# Mutating a minibinder against an SRPBCC domain protein

The target was an SRPBCC domain-containing protein from *Peribacillus frigoritolerans*.

Target sequence: MTEQLIVRDEILIEANSQKVWEVLTKPKYVAEWDELPENYPNEDMTEGSKVIWELPNGGQSITKIIRAVVQKELKIALNVSNWEVRPNEGDVAYNYQLKEKGDSTLLRIEIGDFS

Starting binder: MKEEVLEKLKEKLRIANKAFRESLSRTFKKNNKYLIKDAKILLKLKKKFIIEVIKKLAKKKKKKKQ

Predicted complex (target, then binder):
Amino acid sequence: MTEQLIVRDEILIEANSQKVWEVLTKPKYVAEWDELPENYPNEDMTEGSKVIWELPNGGQSITKIIRAVVQKELKIALNVSNWEVRPNEGDVAYNYQLKEKGDSTLLRIEIGDFS
Amino acid sequence: MKEEVLEKLKEKLRIANKAFRESLSRTFKKNNKYLIKDAKILLKLKKKFIIEVIKKLAKKKKKKKQ
Repeated sequence: MTEQLIVRDEILIEANSQKVWEVLTKPKYVAEWDELPENYPNEDMTEGSKVIWELPNGGQSITKIIRAVVQKELKIALNVSNWEVRPNEGDVAYNYQLKEKGDSTLLRIEIGDFS
Repeated sequence: MKEEVLEKLKEKLRIANKAFRESLSRTFKKNNKYLIKDAKILLKLKKKFIIEVIKKLAKKKKKKKQ
């Protein structure tokens, strides 16, 4: 098996999975951690939602939600318009997984695979 | 105060997101060392931001219920 290059971590958050999901998906929270392009959706992000950032070198960074299971899983495919070698869609992604633990949520976050 | 700390965290996170997008463009499959470094910084800041936002929301809800 080829070695993976995934940055991953997890954290137990003292909130239910609905609240954690809202922070990950609602535009008002996403706007606080990123510069939003003009075409950013006004509604919660769902499967198929696509966002494009312009890069300084003239290329584009592109995200697309390829899996959204409410309060359980959010997978956002990463793509760059001028990559020479293109991975399959979703091979490079943000991946969030939520599992309720009583009144808390175990959140696992992965970025990759860059291999 | 707390709001100043959160605003600095937001700015650091915006910078990290931008750096990661640029690193993903320049270094993917060329120099994974830099890409992984930028991804680790981004993930650390995202975790901290999510925790702090949720703490702020929980504090507001307690005040409204009282």

Every structure and outcome here came from a model's prediction rather than an experiment.

## Step 1: p.Asn17Lys + p.Glu22Asp + p.Leu24Ser + p.Val53Leu

These four mutations were predicted to be unfavorable for binding. In the binder's first helix, Leu24 had nestled against the target's Leu78, Val80, Trp83 and Phe114; small, polar serine kept only Trp83. Binder Lys17 gained salt bridges to target Asp34 and Glu35, but Asp22 lost target Pro56, and Leu53, in the second helix, lost target Val23. Lost hydrophobic packing may have outweighed the new charge pairs. The starting design remained the current lead.

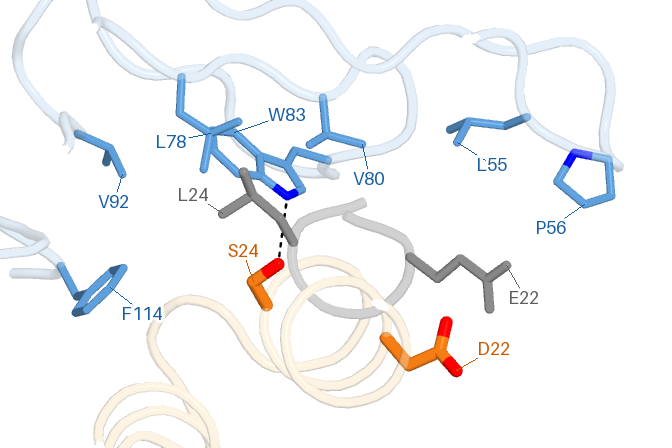
p.Leu24Ser and p.Glu22Asp near target Pro56, Leu78, Val80, Trp83 and Phe114, with old side chains gray, new ones orange and target residues blue. Here and below, any dashes link polar atoms that lie close in one sampled model; only those that persist from model to model count as bonds in the text.

## Step 2: p.Glu22Asp + p.Ile36Ala

The expected effect of this pair on affinity was detrimental. In the binder's second helix, Ala36 reached target Leu5 and Phe114 but gave up isoleucine's contact with Val7. Binder Asp22 only grazed target Pro56, and Leu24 lost target Leu78 and Phe114. Thinner hydrophobic packing was a plausible cause, and the pair was dropped.

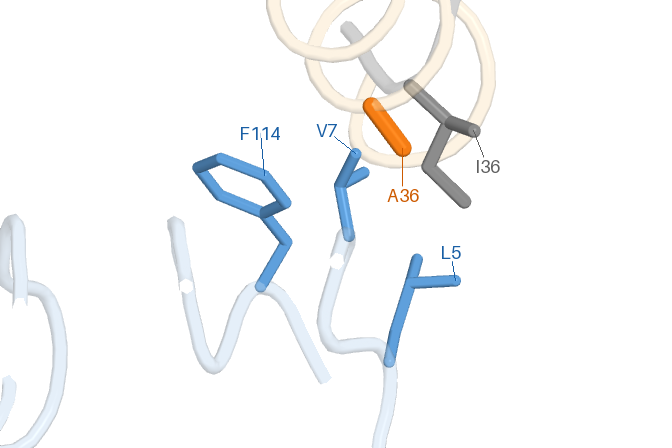
p.Ile36Ala beside target Leu5, Val7 and Phe114.

## Step 3: p.Arg14Ile + p.Ile36Met + p.Ile51Lys + p.Val53Phe

Under these mutations, predicted affinity rose. In the binder's first helix, Ile14 gave up arginine's hydrogen bond to the target's Glu32 backbone and lay against Trp33, Asp34 and Glu35. In the second, Met36 added target Leu5 to Val7 and Phe114, while Phe53 added Glu32 to Val23 and Tyr29. Binder Lys51 kept the contact with target Ile11.

Larger nonpolar side chains at 36 and 53 may have covered the surface better, though no mutation was tested alone. All four entered the current lead.

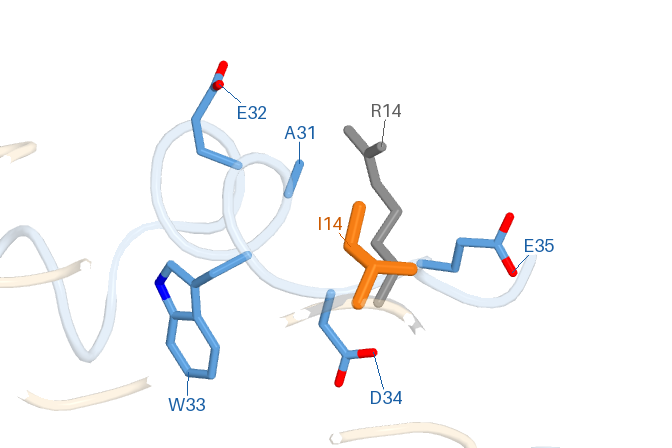
p.Arg14Ile beside target Ala31 through Glu35.

## Step 4: p.Arg21Lys + p.Leu35Tyr + p.Leu42Gln + p.Leu57Tyr

With this set, modelled binding weakened sharply. In the binder's first helix, Lys21 kept arginine's contacts with target Asp34 and Trp53 but lost Ser61. In the second, Gln42 traded packing on target Tyr94 and Ile111 for a hydrogen bond to Tyr94. Binder Tyr35 still touched target Phe114, and Tyr57 added hydrogen bonds to target Glu22 and Tyr29.

Polar groups pay to shed water, so the new bonds may not have repaid the lost packing. The set was discarded.

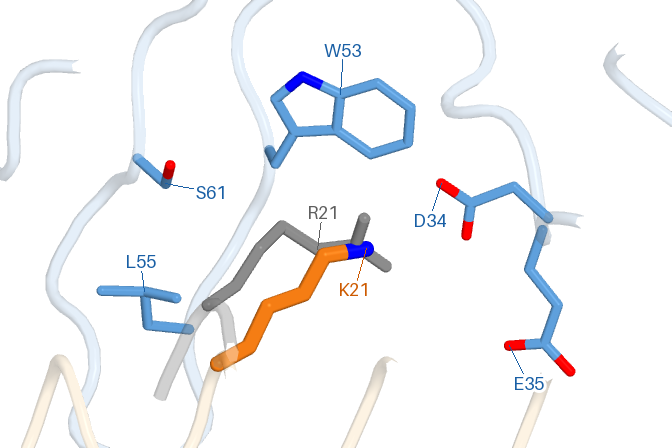
p.Arg21Lys with target Asp34, Glu35, Trp53, Leu55 and Ser61.

## Step 5: p.Phe28Pro + p.Phe49Leu

The complex bearing this pair was predicted to be tighter than with the current lead. In the binder's loop, Phe28 had touched target Trp83, Pro87, Val92 and Phe114; proline kept only Trp83. In the second helix, Leu49 kept target Trp33 but lost Glu32. Meanwhile, binder Lys10 swapped its salt bridge with target Glu32 for hydrogen bonds to the backbone of Ala31 and Asp34.

The reduced packing did not explain the gain, though proline may have stiffened the loop. Both mutations were carried forward.

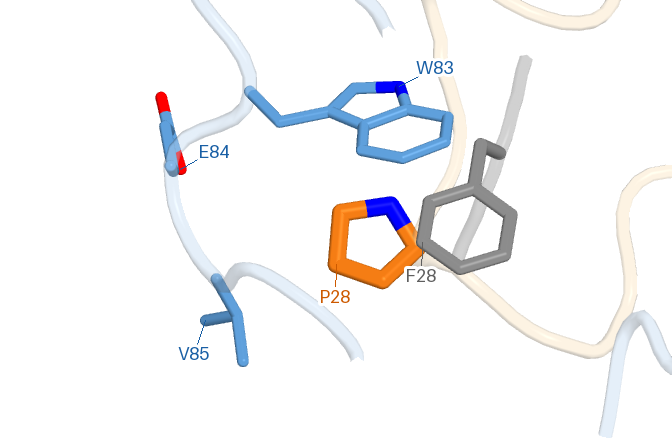
p.Phe28Pro near target Trp83, Glu84 and Val85, with the old binder laid onto the new pose.

## Step 6: p.Lys29Arg + p.Lys44Arg

In the model, these charge-preserving swaps neither helped nor hurt binding. Neither binder lysine had a stable partner. Arg29, in the loop, reached target Trp83 and Pro87 as Pro28 lost Trp83, perhaps an even trade. Arg44, in the second helix, remained unengaged. Neither was kept.

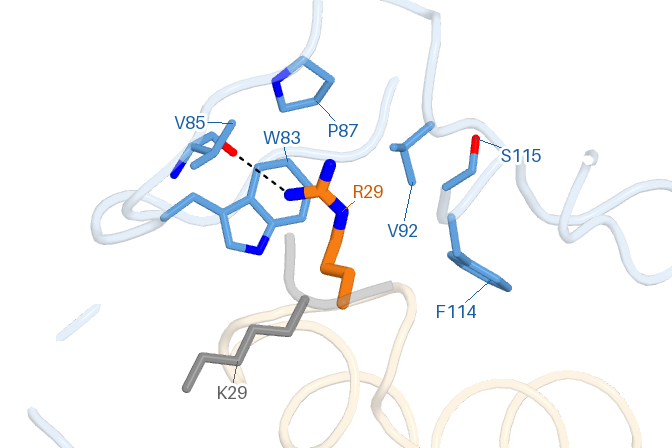
p.Lys29Arg with target Trp83, Val85, Pro87, Val92 and Phe114.

## Step 7: p.Lys47Trp + p.Ile54Trp

These second-helix mutations were predicted to be strongly unfavorable. Binder Trp47 replaced a salt bridge to target Asp9 with a hydrogen bond and spread onto Tyr96, Leu107 and Ile109. Binder Trp54 added target Ala15 and Lys19 to Ile13, Val20 and Val23. Despite the extra contacts, the bulky rings may have crowded the interface, or the charge pair may have been missed. The current lead stayed.

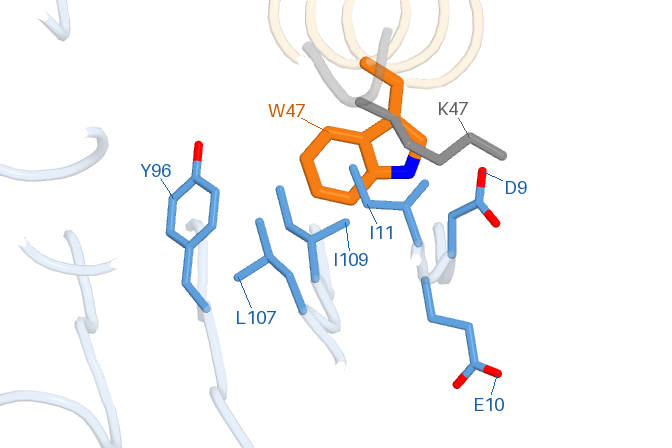
p.Lys47Trp among target Asp9, Ile11, Tyr96, Leu107 and Ile109.

## Step 8: p.Asn32Pro + p.Lys40Arg

No effect on affinity was expected from this pair. In the binder's loop, Pro32 touched target Leu5, where asparagine had lacked a lasting contact. In the second helix, Arg40 rested on target Val7 as lysine had. The added contact apparently counted for little, and neither mutation was adopted.

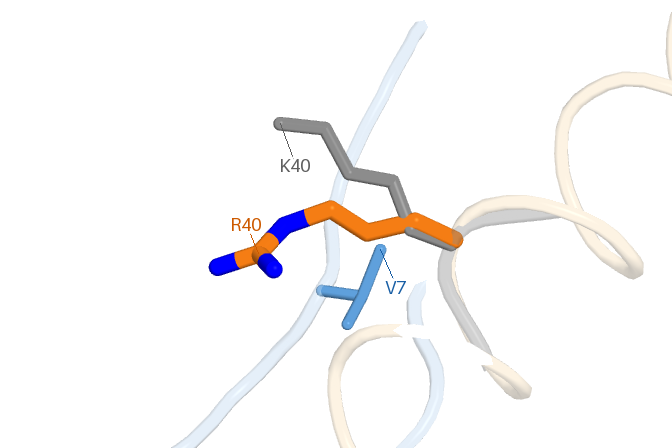
p.Lys40Arg beside target Val7.

## Step 9: p.Leu43Ala + p.Lys44Arg

Under these second-helix mutations, computed affinity hardly moved. Binder Leu43 had covered target Val7, Arg8, Asp9, Ile109 and Ile111; alanine only skimmed that surface, and Arg44 brushed Asp9. New contacts from binder Leu42 to target Ile111 and from Lys51 to the target's Leu12 backbone may have compensated. The current lead was unchanged.

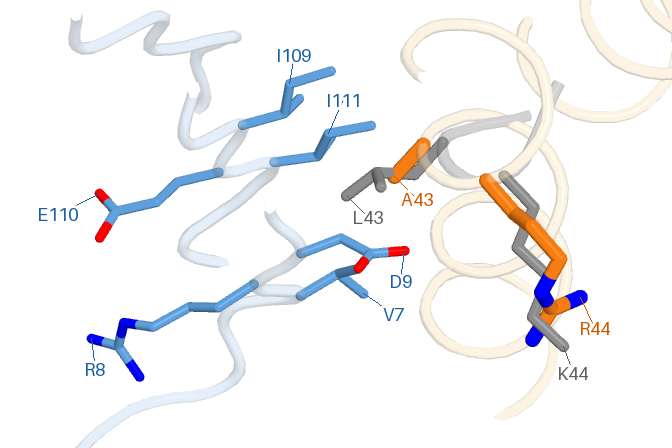
p.Leu43Ala and p.Lys44Arg near target Val7, Arg8, Asp9, Ile109 and Ile111.

## Step 10: p.Lys40Gly + p.Lys61Asn

With these two mutations, predicted binding held steady. In the binder's second helix, Gly40 nearly lost lysine's contact with target Val7, and neither residue at 61 engaged the target consistently. Both lysines therefore seemed dispensable, though they stayed in the current lead.

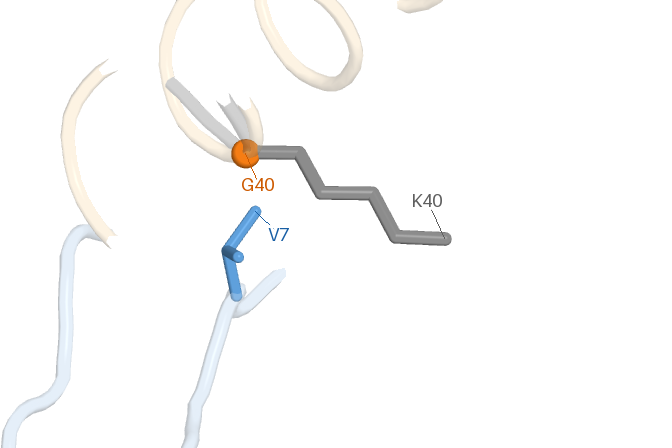
p.Lys40Gly beside target Val7.

## Step 11: p.Arg21Met + p.Leu49Ile

The complex bearing this pair was predicted to be much looser. Binder Arg21 had by now formed its salt bridge with target Glu35. Uncharged methionine lost that and Ser61, resting on Trp53 and Leu55. Binder Ile49 kept target Trp33.

Lysine at 21 had also accompanied a large drop, suggesting that arginine's shape mattered along with its charge, though neither replacement was isolated. The pair was rejected.

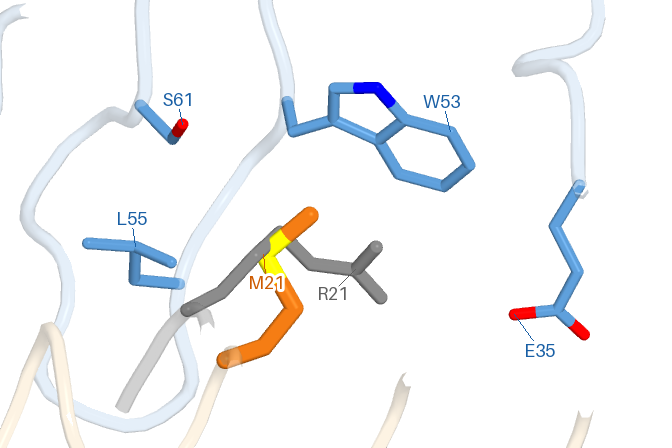
p.Arg21Met with target Glu35, Trp53, Leu55 and Ser61.

## Step 12: p.Glu22Asn + p.Lys30Ser

These mutations neither helped nor hurt modelled binding. Binder Asn22 let go of target Pro56, while loop position 30 went from grazing target Leu5 and Ser115 to grazing Phe114. The Pro56 contact thus appeared minor, making its loss a poor explanation for steps 1 and 2. Neither mutation was retained.

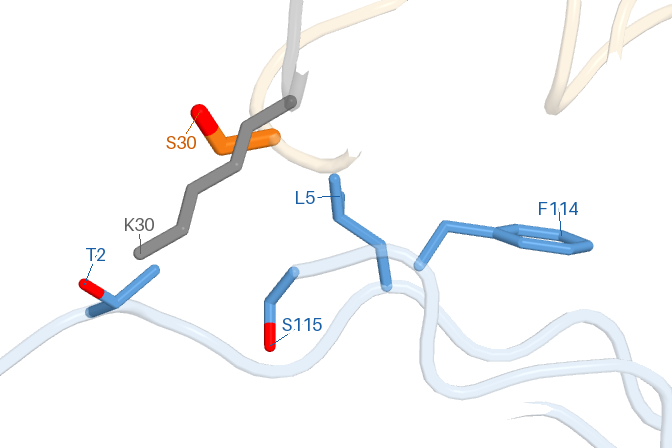
p.Lys30Ser near target Thr2, Leu5, Phe114 and Ser115.

## Step 13: p.Thr27Gly + p.Lys46Thr

This pair was predicted to be highly unfavorable. In the binder's second helix, Lys46 had lain against target Trp33 and Tyr94, with a salt bridge to Asp34 and a hydrogen bond to Tyr96. Short, neutral threonine kept only Trp33, and binder Asn17 lost its hydrogen bonds to target Asp34 and Glu35.

Losing this network probably hurt, although Gly27, newly brushing target Trp83, may also have loosened the binder's loop. The current lead stood.

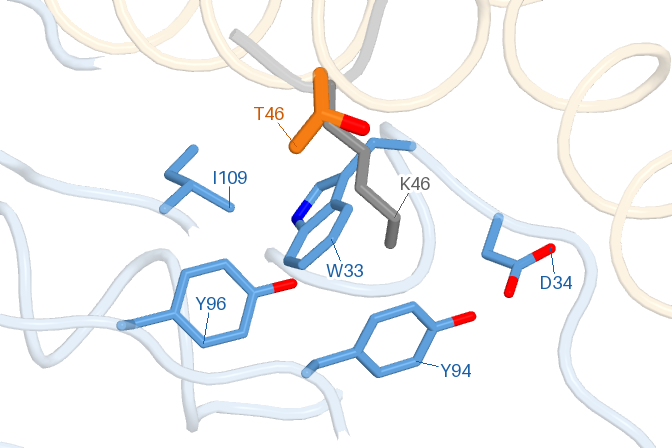
p.Lys46Thr with target Trp33, Asp34, Tyr94, Tyr96 and Ile109.

## Step 14: p.Leu13Tyr + p.Glu22Leu + p.Lys40Met + p.Ile50Tyr

The computed effect on affinity was detrimental. In the binder's second helix, Ile50 had touched target Trp33 and Leu107; tyrosine added the target's Leu24, Ile109 and a hydrogen bond to Tyr96. Binder Met40 kept target Val7. In the first helix, Tyr13 added target Trp33, while Leu22 only skimmed Pro56 and its neighbors.

Binder Lys10 and Asn17 lost hydrogen bonds, perhaps because the new rings disturbed the fit around target Trp33. The set was dropped.

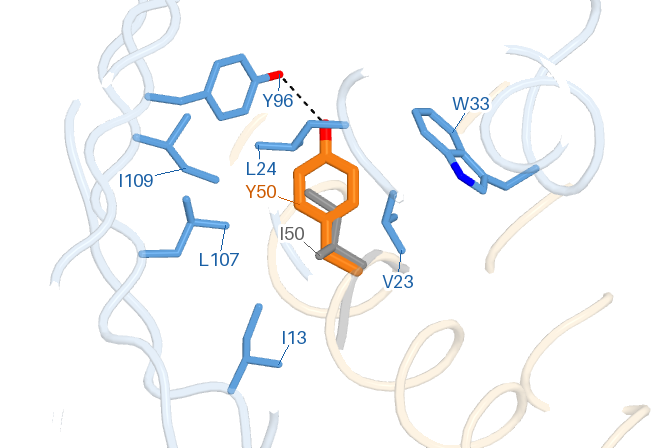
p.Ile50Tyr among target Leu24, Trp33, Tyr96, Leu107 and Ile109.

## Step 15: p.Lys46Asn + p.Phe53Ala

Under this pair, predicted affinity fell steeply. Binder Asn46 lost lysine's salt bridge and hydrogen bond, scarcely reaching target Tyr96 and Ile109. Binder Ala53 lost target Tyr29 and Glu32 and only brushed Val23. The result fit a need for a long, positive side chain at 46 and a large one at 53, without separating the two. Neither mutation was kept.

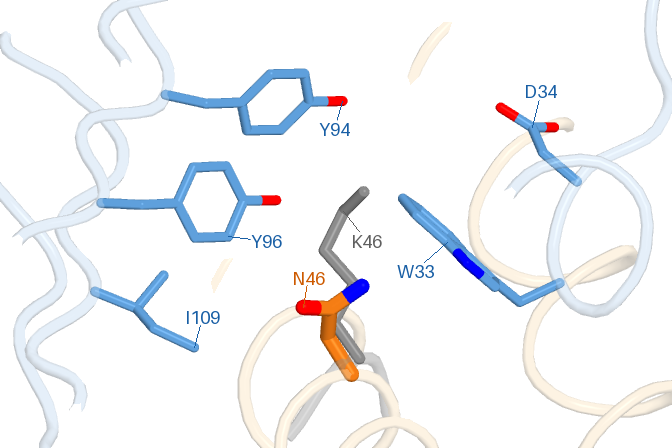
p.Lys46Asn with target Trp33, Asp34, Tyr94, Tyr96 and Ile109.

## Step 16: p.Val5Ala + p.Lys10Leu + p.Asn32Ala + p.Leu42Ile

With these mutations, binding was predicted to weaken. In the binder's first helix, Leu10 could not make lysine's hydrogen bonds to the target's Ala31 and Asp34 backbone, a plausible cost. Position 5 stayed out of contact. Binder Ala32 picked up target Phe114, and Ile42 exchanged target Tyr94 for Ile111. The current lead was retained.

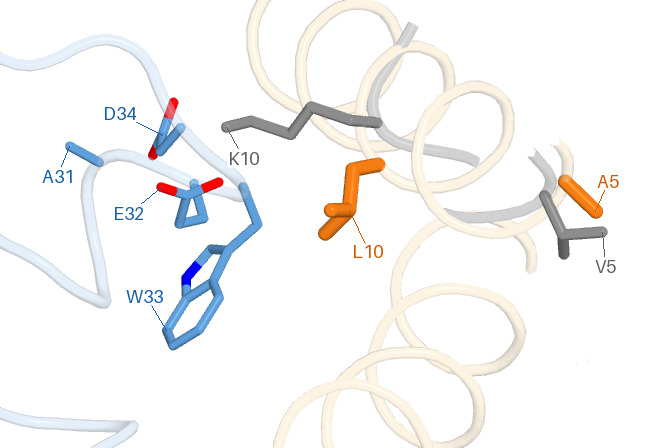
p.Lys10Leu and p.Val5Ala, shown with target Ala31 through Asp34.

## What the predictions favored

The best design came from step 5 and carried p.Arg14Ile + p.Phe28Pro + p.Ile36Met + p.Phe49Leu + p.Ile51Lys + p.Val53Phe. It was predicted to bind far better than the start, with a confidently modelled interface.

Final binder: MKEEVLEKLKEKLIIANKAFRESLSRTPKKNNKYLMKDAKILLKLKKKLIKEFIKKLAKKKKKKKQ

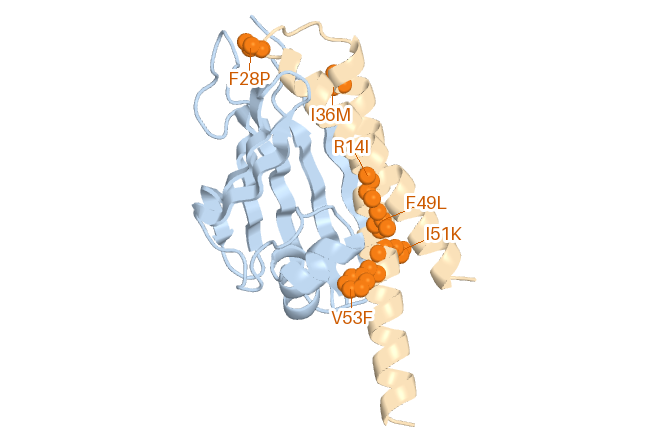
The final complex, with the target pale blue, the binder pale orange and side chains that differ from the start as orange spheres.

The predictions favored hydrophobic coverage in three areas. Binder Phe20, Leu24, Met36 and Leu42 covered the target surface around Val7, Leu78, Tyr94 and Phe114. Binder Leu49 and Ile50 met target Trp33, while Phe53 and Ile54 sat on target Val23 and its neighbors.

They also favored polar partners for the target's acidic Asp34–Glu35 loop: binder Lys10 and Asn17 for hydrogen bonds, and especially Arg21 and Lys46 for salt bridges. Binder Lys47 supplied another positive charge opposite target Asp9. Binder positions 29, 30, 40, 43, 44 and 61 appeared more forgiving.

Because mutations came in groups, individual roles remained inferences. On that basis, the predictions argued against replacing binder Arg21 or Lys46, shrinking the side chains at 24, 36 or 53, and adding bulky rings at 47, 50 or 54 merely to touch more of the target.